# Mutating a minibinder against PqiC

A tryptophan lay at the heart of the modelled site on PqiC, a membrane integrity-associated transporter subunit from Gemmatimonadota, where an exposed strand met a largely hydrophobic helix face. Every structure and effect on binding described here was computed, not measured.

Target sequence: MQRTEAPHPRLAGLAIGVRRLQLASYLESTSIAVRRDPQEITLSEFHRWGEPLPGGISRAVAAYLTAGAPFRAVDVAPWPLREKYDYLIQLHVLHFEGVAPADPAAREGEAHLLANWEIIRQGDGAVLARGTTNYRKNGWRVGDYAGLVTLLDTGLHVLSNDLMASLEKLVAR

Starting 83-residue binder: GYGLYYVIEGRRKDGSLRIYISPNGFLVELYKKGRLQPEYLDAEELLEFLKKNEKLLREYYSEELIEEIREIAEERRRRSRRQ

The predicted pose of the binder on its target:
Amino acid sequence: MQRTEAPHPRLAGLAIGVRRLQLASYLESTSIAVRRDPQEITLSEFHRWGEPLPGGISRAVAAYLTAGAPFRAVDVAPWPLREKYDYLIQLHVLHFEGVAPADPAAREGEAHLLANWEIIRQGDGAVLARGTTNYRKNGWRVGDYAGLVTLLDTGLHVLSNDLMASLEKLVAR
Amino acid sequence: GYGLYYVIEGRRKDGSLRIYISPNGFLVELYKKGRLQPEYLDAEELLEFLKKNEKLLREYYSEELIEEIREIAEERRRRSRRQ
Repeated sequence: MQRTEAPHPRLAGLAIGVRRLQLASYLESTSIAVRRDPQEITLSEFHRWGEPLPGGISRAVAAYLTAGAPFRAVDVAPWPLREKYDYLIQLHVLHFEGVAPADPAAREGEAHLLANWEIIRQGDGAVLARGTTNYRKNGWRVGDYAGLVTLLDTGLHVLSNDLMASLEKLVAR
Repeated sequence: GYGLYYVIEGRRKDGSLRIYISPNGFLVELYKKGRLQPEYLDAEELLEFLKKNEKLLREYYSEELIEEIREIAEERRRRSRRQ
């Protein structure tokens, strides 16, 4: 079986700054959230994110970017004022949750990450690209928090891939 | 690795027991009177901790949560032994 690595050589040497993440208000709690219908979010009493999500998500995305392309730097805010980046990334996470079926007897749900993002030129603040990552993955066994965390982490990997694809288009002009 | 990590937290009026679950291992913290006991454990060490500390665990967690933690550690041990 042939493996082809796509290390994004056109991204080599770029410095990326990940700005402070914006979250939907229900995600300010560290409790892991499960949505059963559009109007009902249950926050877990015992299962919490290991750190506040702004830092946790930003760190994970930065790590996936670092692993996925030969960037010179991928930094998460705050950074020293003298730092200059070729691009800034702004993330706005709207959903980061498990989704349970309305029927309480049903066992299959999904994981849902929804994020809007922008790629910004630091010097003038121009928004150079916008996009949305909408990761919905079926097959989550409701109540399996370890599985949910794994699926949402995979969603962050997908988000990082979307960001790198957008950066490729920018550098290609 | 790169990923998210989460915690299963049991609380009492006088403290809390937290077991953090990350891709690379586990961290057990007992917070009581402002003191933390941070120990980074692999799966085998966590299973030993669960066995040795059953009374402590029942003070902070339901039996269902203790079994959940055990299952996580057993799965991690199983994956580790296959490498």

Binder Leu4 and Tyr6 rested against that tryptophan, Trp49, while binder Tyr5, Val7 and Glu9 made backbone hydrogen bonds to target Gly50, Arg48 and Phe46. Each mutant was made from the running best, initially this design.

## Y6V and V7Q

Binder Tyr6 touched target Ile32, Trp49, Ala146 and Val149, and Val7 paired with target Arg48. The predicted binding outlook for Y6V with V7Q was strongly negative. No reliable complex emerged. Losing the aromatic ring may have left the hydrophobic patch underfilled, though V7Q could have contributed.

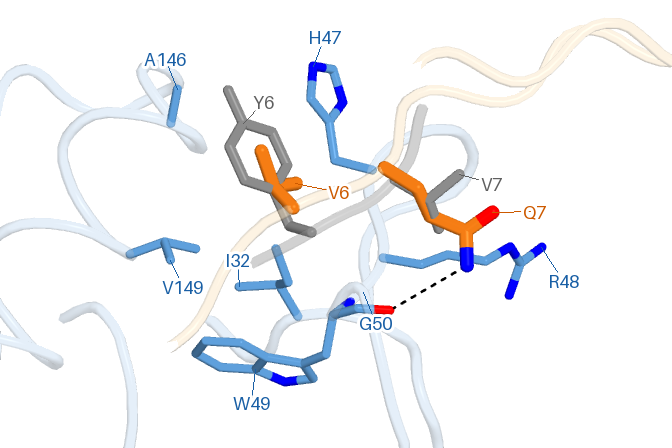
Y6V and V7Q near target Ile32, Arg48, Trp49 and Val149, with old side chains gray, new ones orange and target residues blue. These views use one predicted model apiece and draw its polar contacts as dashes; some don't hold up in repeat predictions, and the text doesn't count them.

## Y20F and E45Q

Binder Tyr20 lay against target Gly50, while binder Glu45 had no lasting contact. The predicted consequence of Y20F and E45Q was preserved binding, and neither was kept. Phe20 still met Gly50, suggesting that the hydroxyl was dispensable.

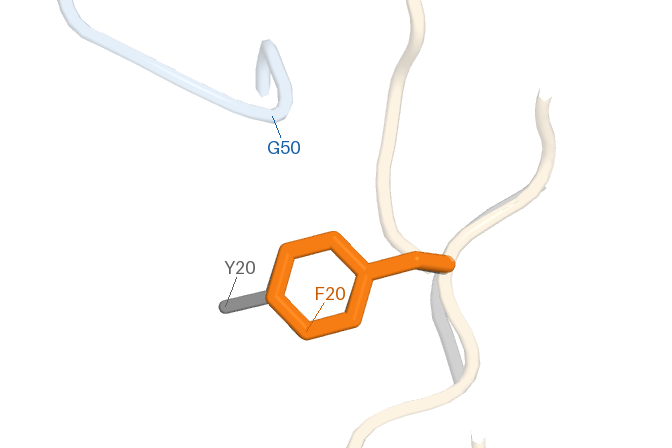
Y20F beside target Gly50.

## Y2E, G3P, I8V and E68I

Binder Tyr2 touched target Ala63, Tyr64 and Ala67, Gly3 grazed target Asp153, and binder Ile8 and Glu68 met target His47. With all four mutations, the binder was predicted to bind far more loosely. It could not be placed with confidence, leaving the cause unclear, although isoleucine could not have replaced Glu68's side-chain hydrogen bonding.

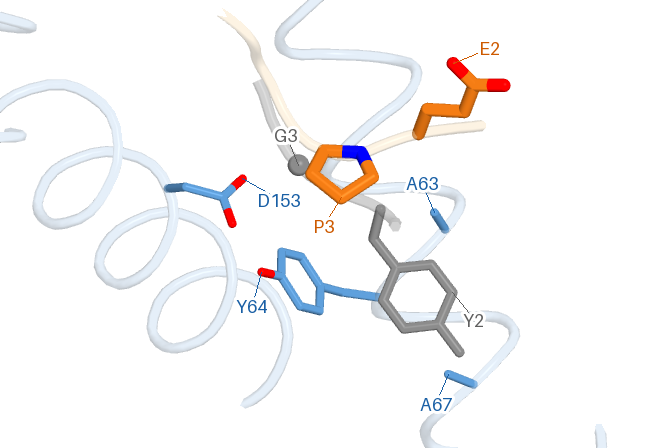
Y2E and G3P with target Ala63, Tyr64, Ala67 and Asp153.

## G3N, Y5I, V7W and E68Q

Binder Gly3 bordered target Asp153, Tyr5 covered target Gly50 and Glu51, Val7 paired with target Arg48, and Glu68 hydrogen-bonded to target His47. With these mutations in place, computed binding was much weaker than for the running best. No dependable structure showed which was responsible.

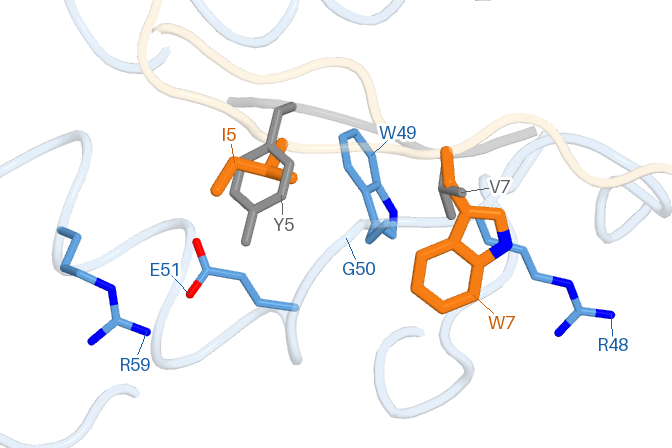
V7W and Y5I with target Arg48, Trp49, Gly50 and Glu51.

## R11H and E68A

Binder Arg11 sat near the like-charged target Arg48, and Glu68 held target His47. Under R11H and E68A, predicted binding went down sharply, and the binder's placement became uncertain. Losing the His47 hydrogen bond may have outweighed any relief from repulsion.

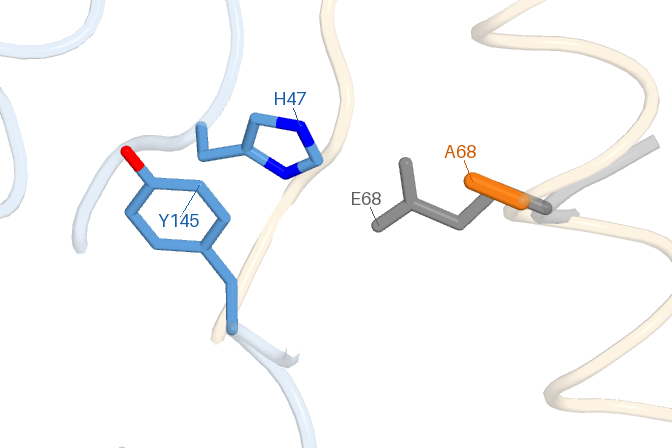
E68A with target His47 and Tyr145.

## G3E and I8L

Binder Gly3 brushed target Asp153, and Ile8 leaned on target His47. The modelled outlook for G3E with I8L was strongly negative. Leu8 still reached His47, but Glu3 found no steady partner. Binder Tyr2 shifted its contacts, Leu4 lost target Leu152, and Tyr6 lost target Trp49. An acid near Asp153 may have displaced the loop and loosened the adjacent packing.

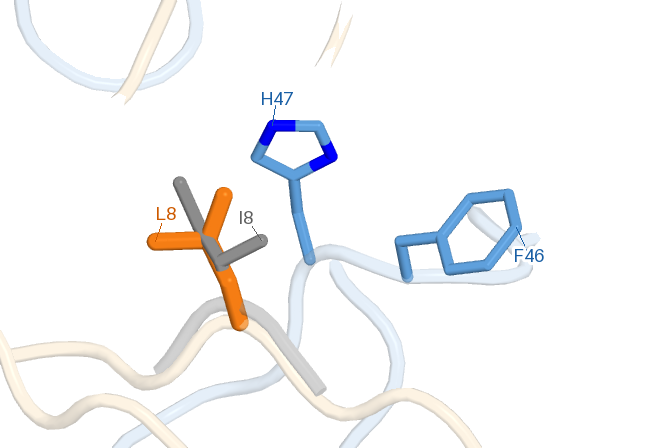
I8L with target Phe46 and His47.

## G1S and Y6F

Binder Gly1 had no stable contact, while Tyr6 sat among target Ile32, Trp49, Ala146 and Val149. The computed consequence of G1S and Y6F was strengthened binding, and this mutant became the running best. Ser1 only grazed target Ala63. Phe6 exchanged Trp49 for target Tyr145 and retained the other partners. A ring without a hydroxyl plausibly suited this nonpolar patch, although neither mutation was tested alone.

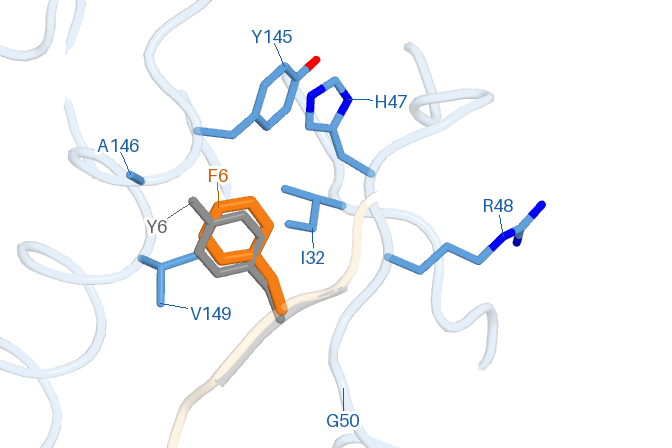
Y6F with target Ile32, Tyr145, Ala146 and Val149.

## G3D, R11N, Y20W and I72L

Binder Gly3 lightly touched target Glu51, Gly56, Ala60 and Asp153. Binder Arg11, Tyr20 and Ile72 adjoined target Arg48, Gly50 and Ala146, respectively. This mutant was predicted to bind far more loosely. Trp20 and Leu72 kept their partners and Asn11 had none, but Asp3 lay close to Asp153, and binder Leu4 lost target Trp49 and Leu152. As with G3E, charge or bulk at position 3 may have unseated Leu4.

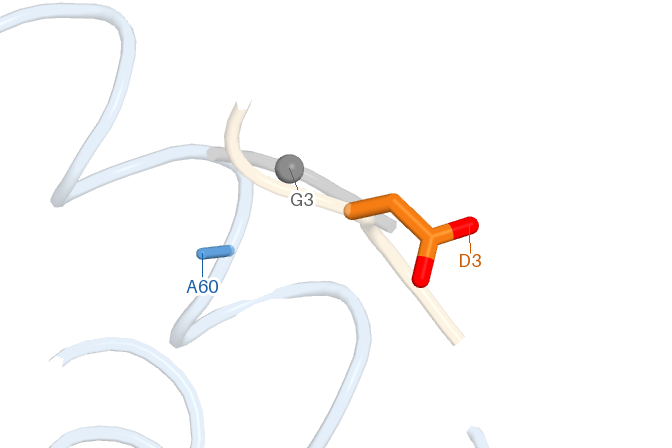
G3D beside target Ala60.

## Y2N and V7Y

In the running best, binder Tyr2 no longer had a steady contact, and Val7 met only target Arg48. With Y2N and V7Y in place, predicted binding was stronger, and both were carried forward. Asn2 stayed unengaged, while Tyr7 kept the backbone bond and spread across target Arg48, Trp49 and Gly50. That wider coverage offered a likely explanation, without excluding a contribution from Y2N.

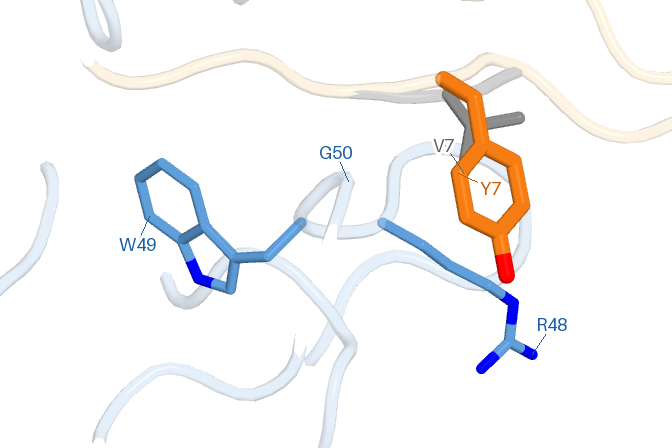
V7Y with target Arg48, Trp49 and Gly50.

## L4I and E68H

Binder Leu4 nestled among target Trp49, Phe96, Leu152, Asp153 and Leu156, and Glu68 bonded to target His47. With L4I and E68H, computed binding went down. Ile4 kept those neighbours and added target Val149, His68 retained the hydrogen bond, and the binder's backbone gained bonds to target Arg59. The contacts did not explain the loss.

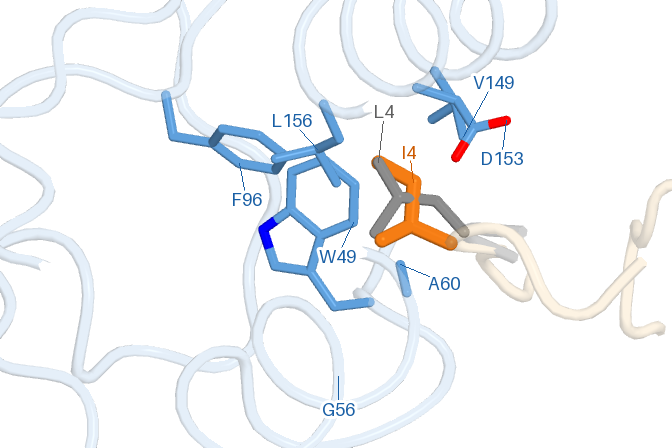
L4I with target Trp49, Phe96, Val149, Asp153 and Leu156.

## F6L and E68M

Binder Phe6 contacted target Ile32, Tyr145, Ala146 and Val149, while Glu68 engaged target His47. The predicted outlook for F6L with E68M was strongly negative. Leu6 reached the same residues, but Met68 lost the hydrogen bond and merely skimmed target His47 and Gly143. A smaller hydrophobic anchor and a missing polar bond may both have mattered.

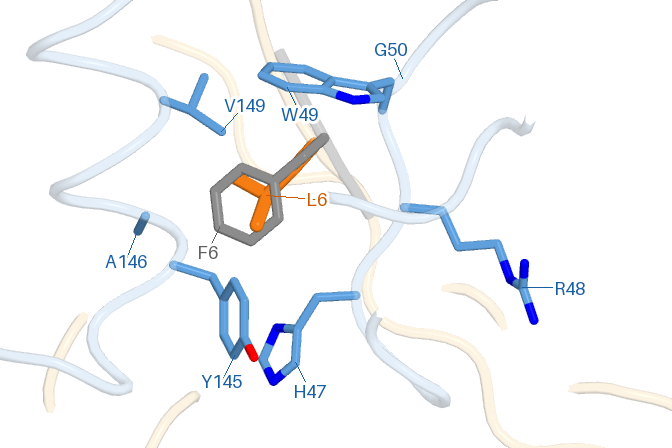
F6L with target Trp49, Tyr145, Ala146 and Val149.

## F6L and L65F

Binder Phe6 occupied the same patch, and Leu65 rested on target Phe46. The expected consequence of F6L and L65F was weakened binding. Leu6 kept its partners and Phe65 added target His47, but binder Glu9 lost its salt bridge to target Arg48. The milder decline suggested that, alongside F6L, E68M had cost more than L65F.

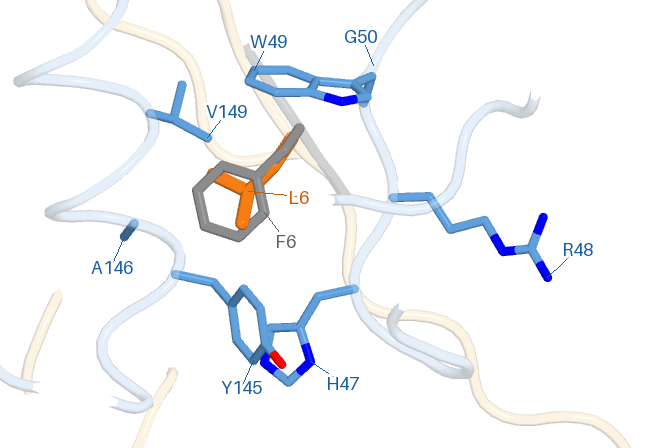
F6L with target His47, Arg48, Tyr145 and Val149.

## S1D and F6V

Binder Ser1 now lacked any steady contact, while Phe6 spanned target Ile32 and the helix face. Carrying S1D and F6V, the binder was predicted to bind much more loosely. Asp1 remained free. Val6 touched target Arg48, Trp49 and Val149 but lost Ile32, Tyr145 and Ala146, and binder Glu9's salt bridge disappeared. Valine was probably too short to span the patch.

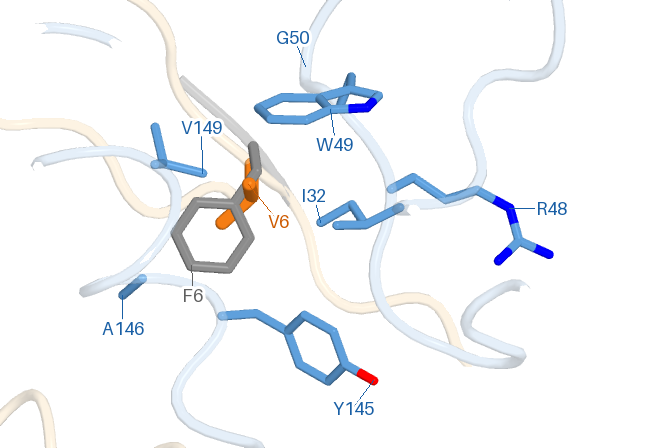
F6V with target Ile32, Trp49, Tyr145 and Val149.

## I8M and L65M

Binder Ile8 and Leu65 lay against target His47 and Phe46, respectively. With I8M and L65M in place, modelled binding was weaker than for the running best. Both methionines kept those partners, and binder Asn2 and Phe6 gained contacts, so packing gave no clear explanation. Ordering flexible side chains may have carried a cost.

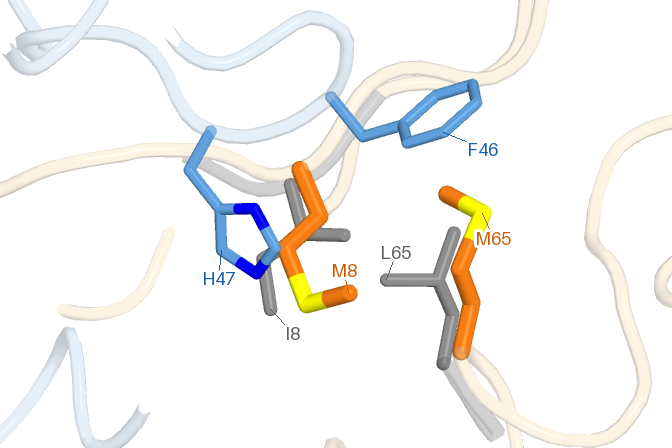
I8M and L65M with target Phe46 and His47.

## L17M, P23R, N53H and E54P

None of binder Leu17, Pro23, Asn53 and Glu54 consistently touched the target. With these mutations, predicted binding went up, and all four were kept. Only Arg23 reached the target, forming a hydrogen bond to its Tyr64 and a salt bridge to its Asp153. Complementing that acid was the likeliest source of the gain, though P23R was not isolated.

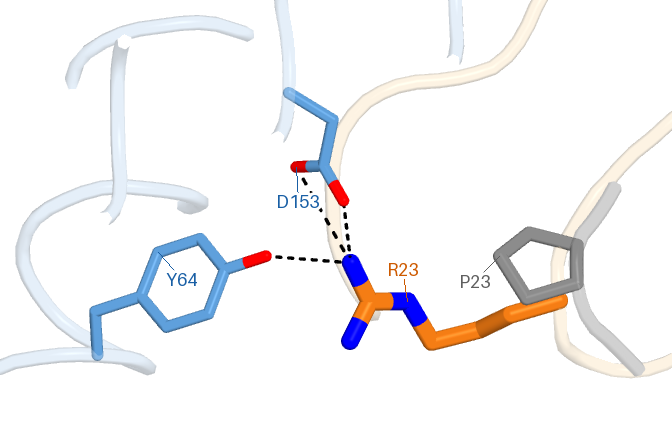
P23R with target Tyr64 and Asp153.

## The resulting design

That last mutant was the overall best, combining G1S, Y2N, Y6F, V7Y, L17M, P23R, N53H and E54P. Its interface was confidently modelled, and its predicted binding was far stronger than at the start.

Final sequence: SNGLYFYIEGRRKDGSMRIYISRNGFLVELYKKGRLQPEYLDAEELLEFLKKHPKLLREYYSEELIEEIREIAEERRRRSRRQ

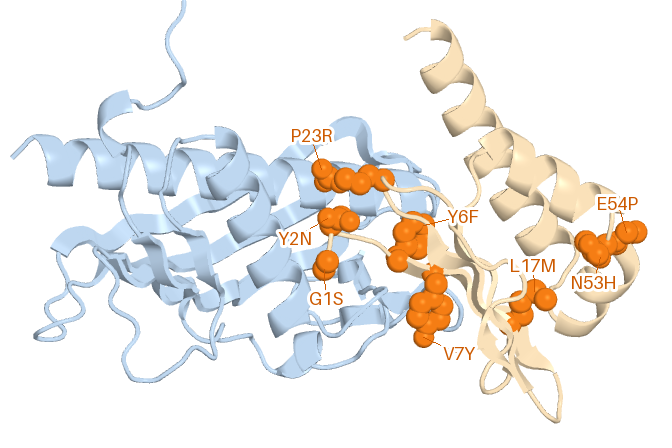
The whole final complex, with the target pale blue, the binder pale orange and side chains that differ from the start as orange spheres.

## What PqiC wanted from a binder

The predictions favored backbone pairing from binder positions 5, 7 and 9 to target Gly50, Arg48 and Phe46, supported by hydrophobic anchors. These were leucine at 4 beside target Trp49 and Phe96, phenylalanine at 6 against target Ile32 and Tyr145, and tyrosine at 7 across the strand. Around this core, they favored complementary polar groups: binder Glu9 for target Arg48, binder Glu68 for target His47, and binder Arg23 for target Asp153 and Tyr64.

They disfavored replacing binder Gly3, including with acids near target Asp153, and shrinking position 6 to leucine or valine. Every mutant that altered binder Leu4, Ile8, Leu65 or Glu68 also lost predicted binding, even with conservative substitutions. Because mutations always came in groups, these preferences for individual positions remained inferences.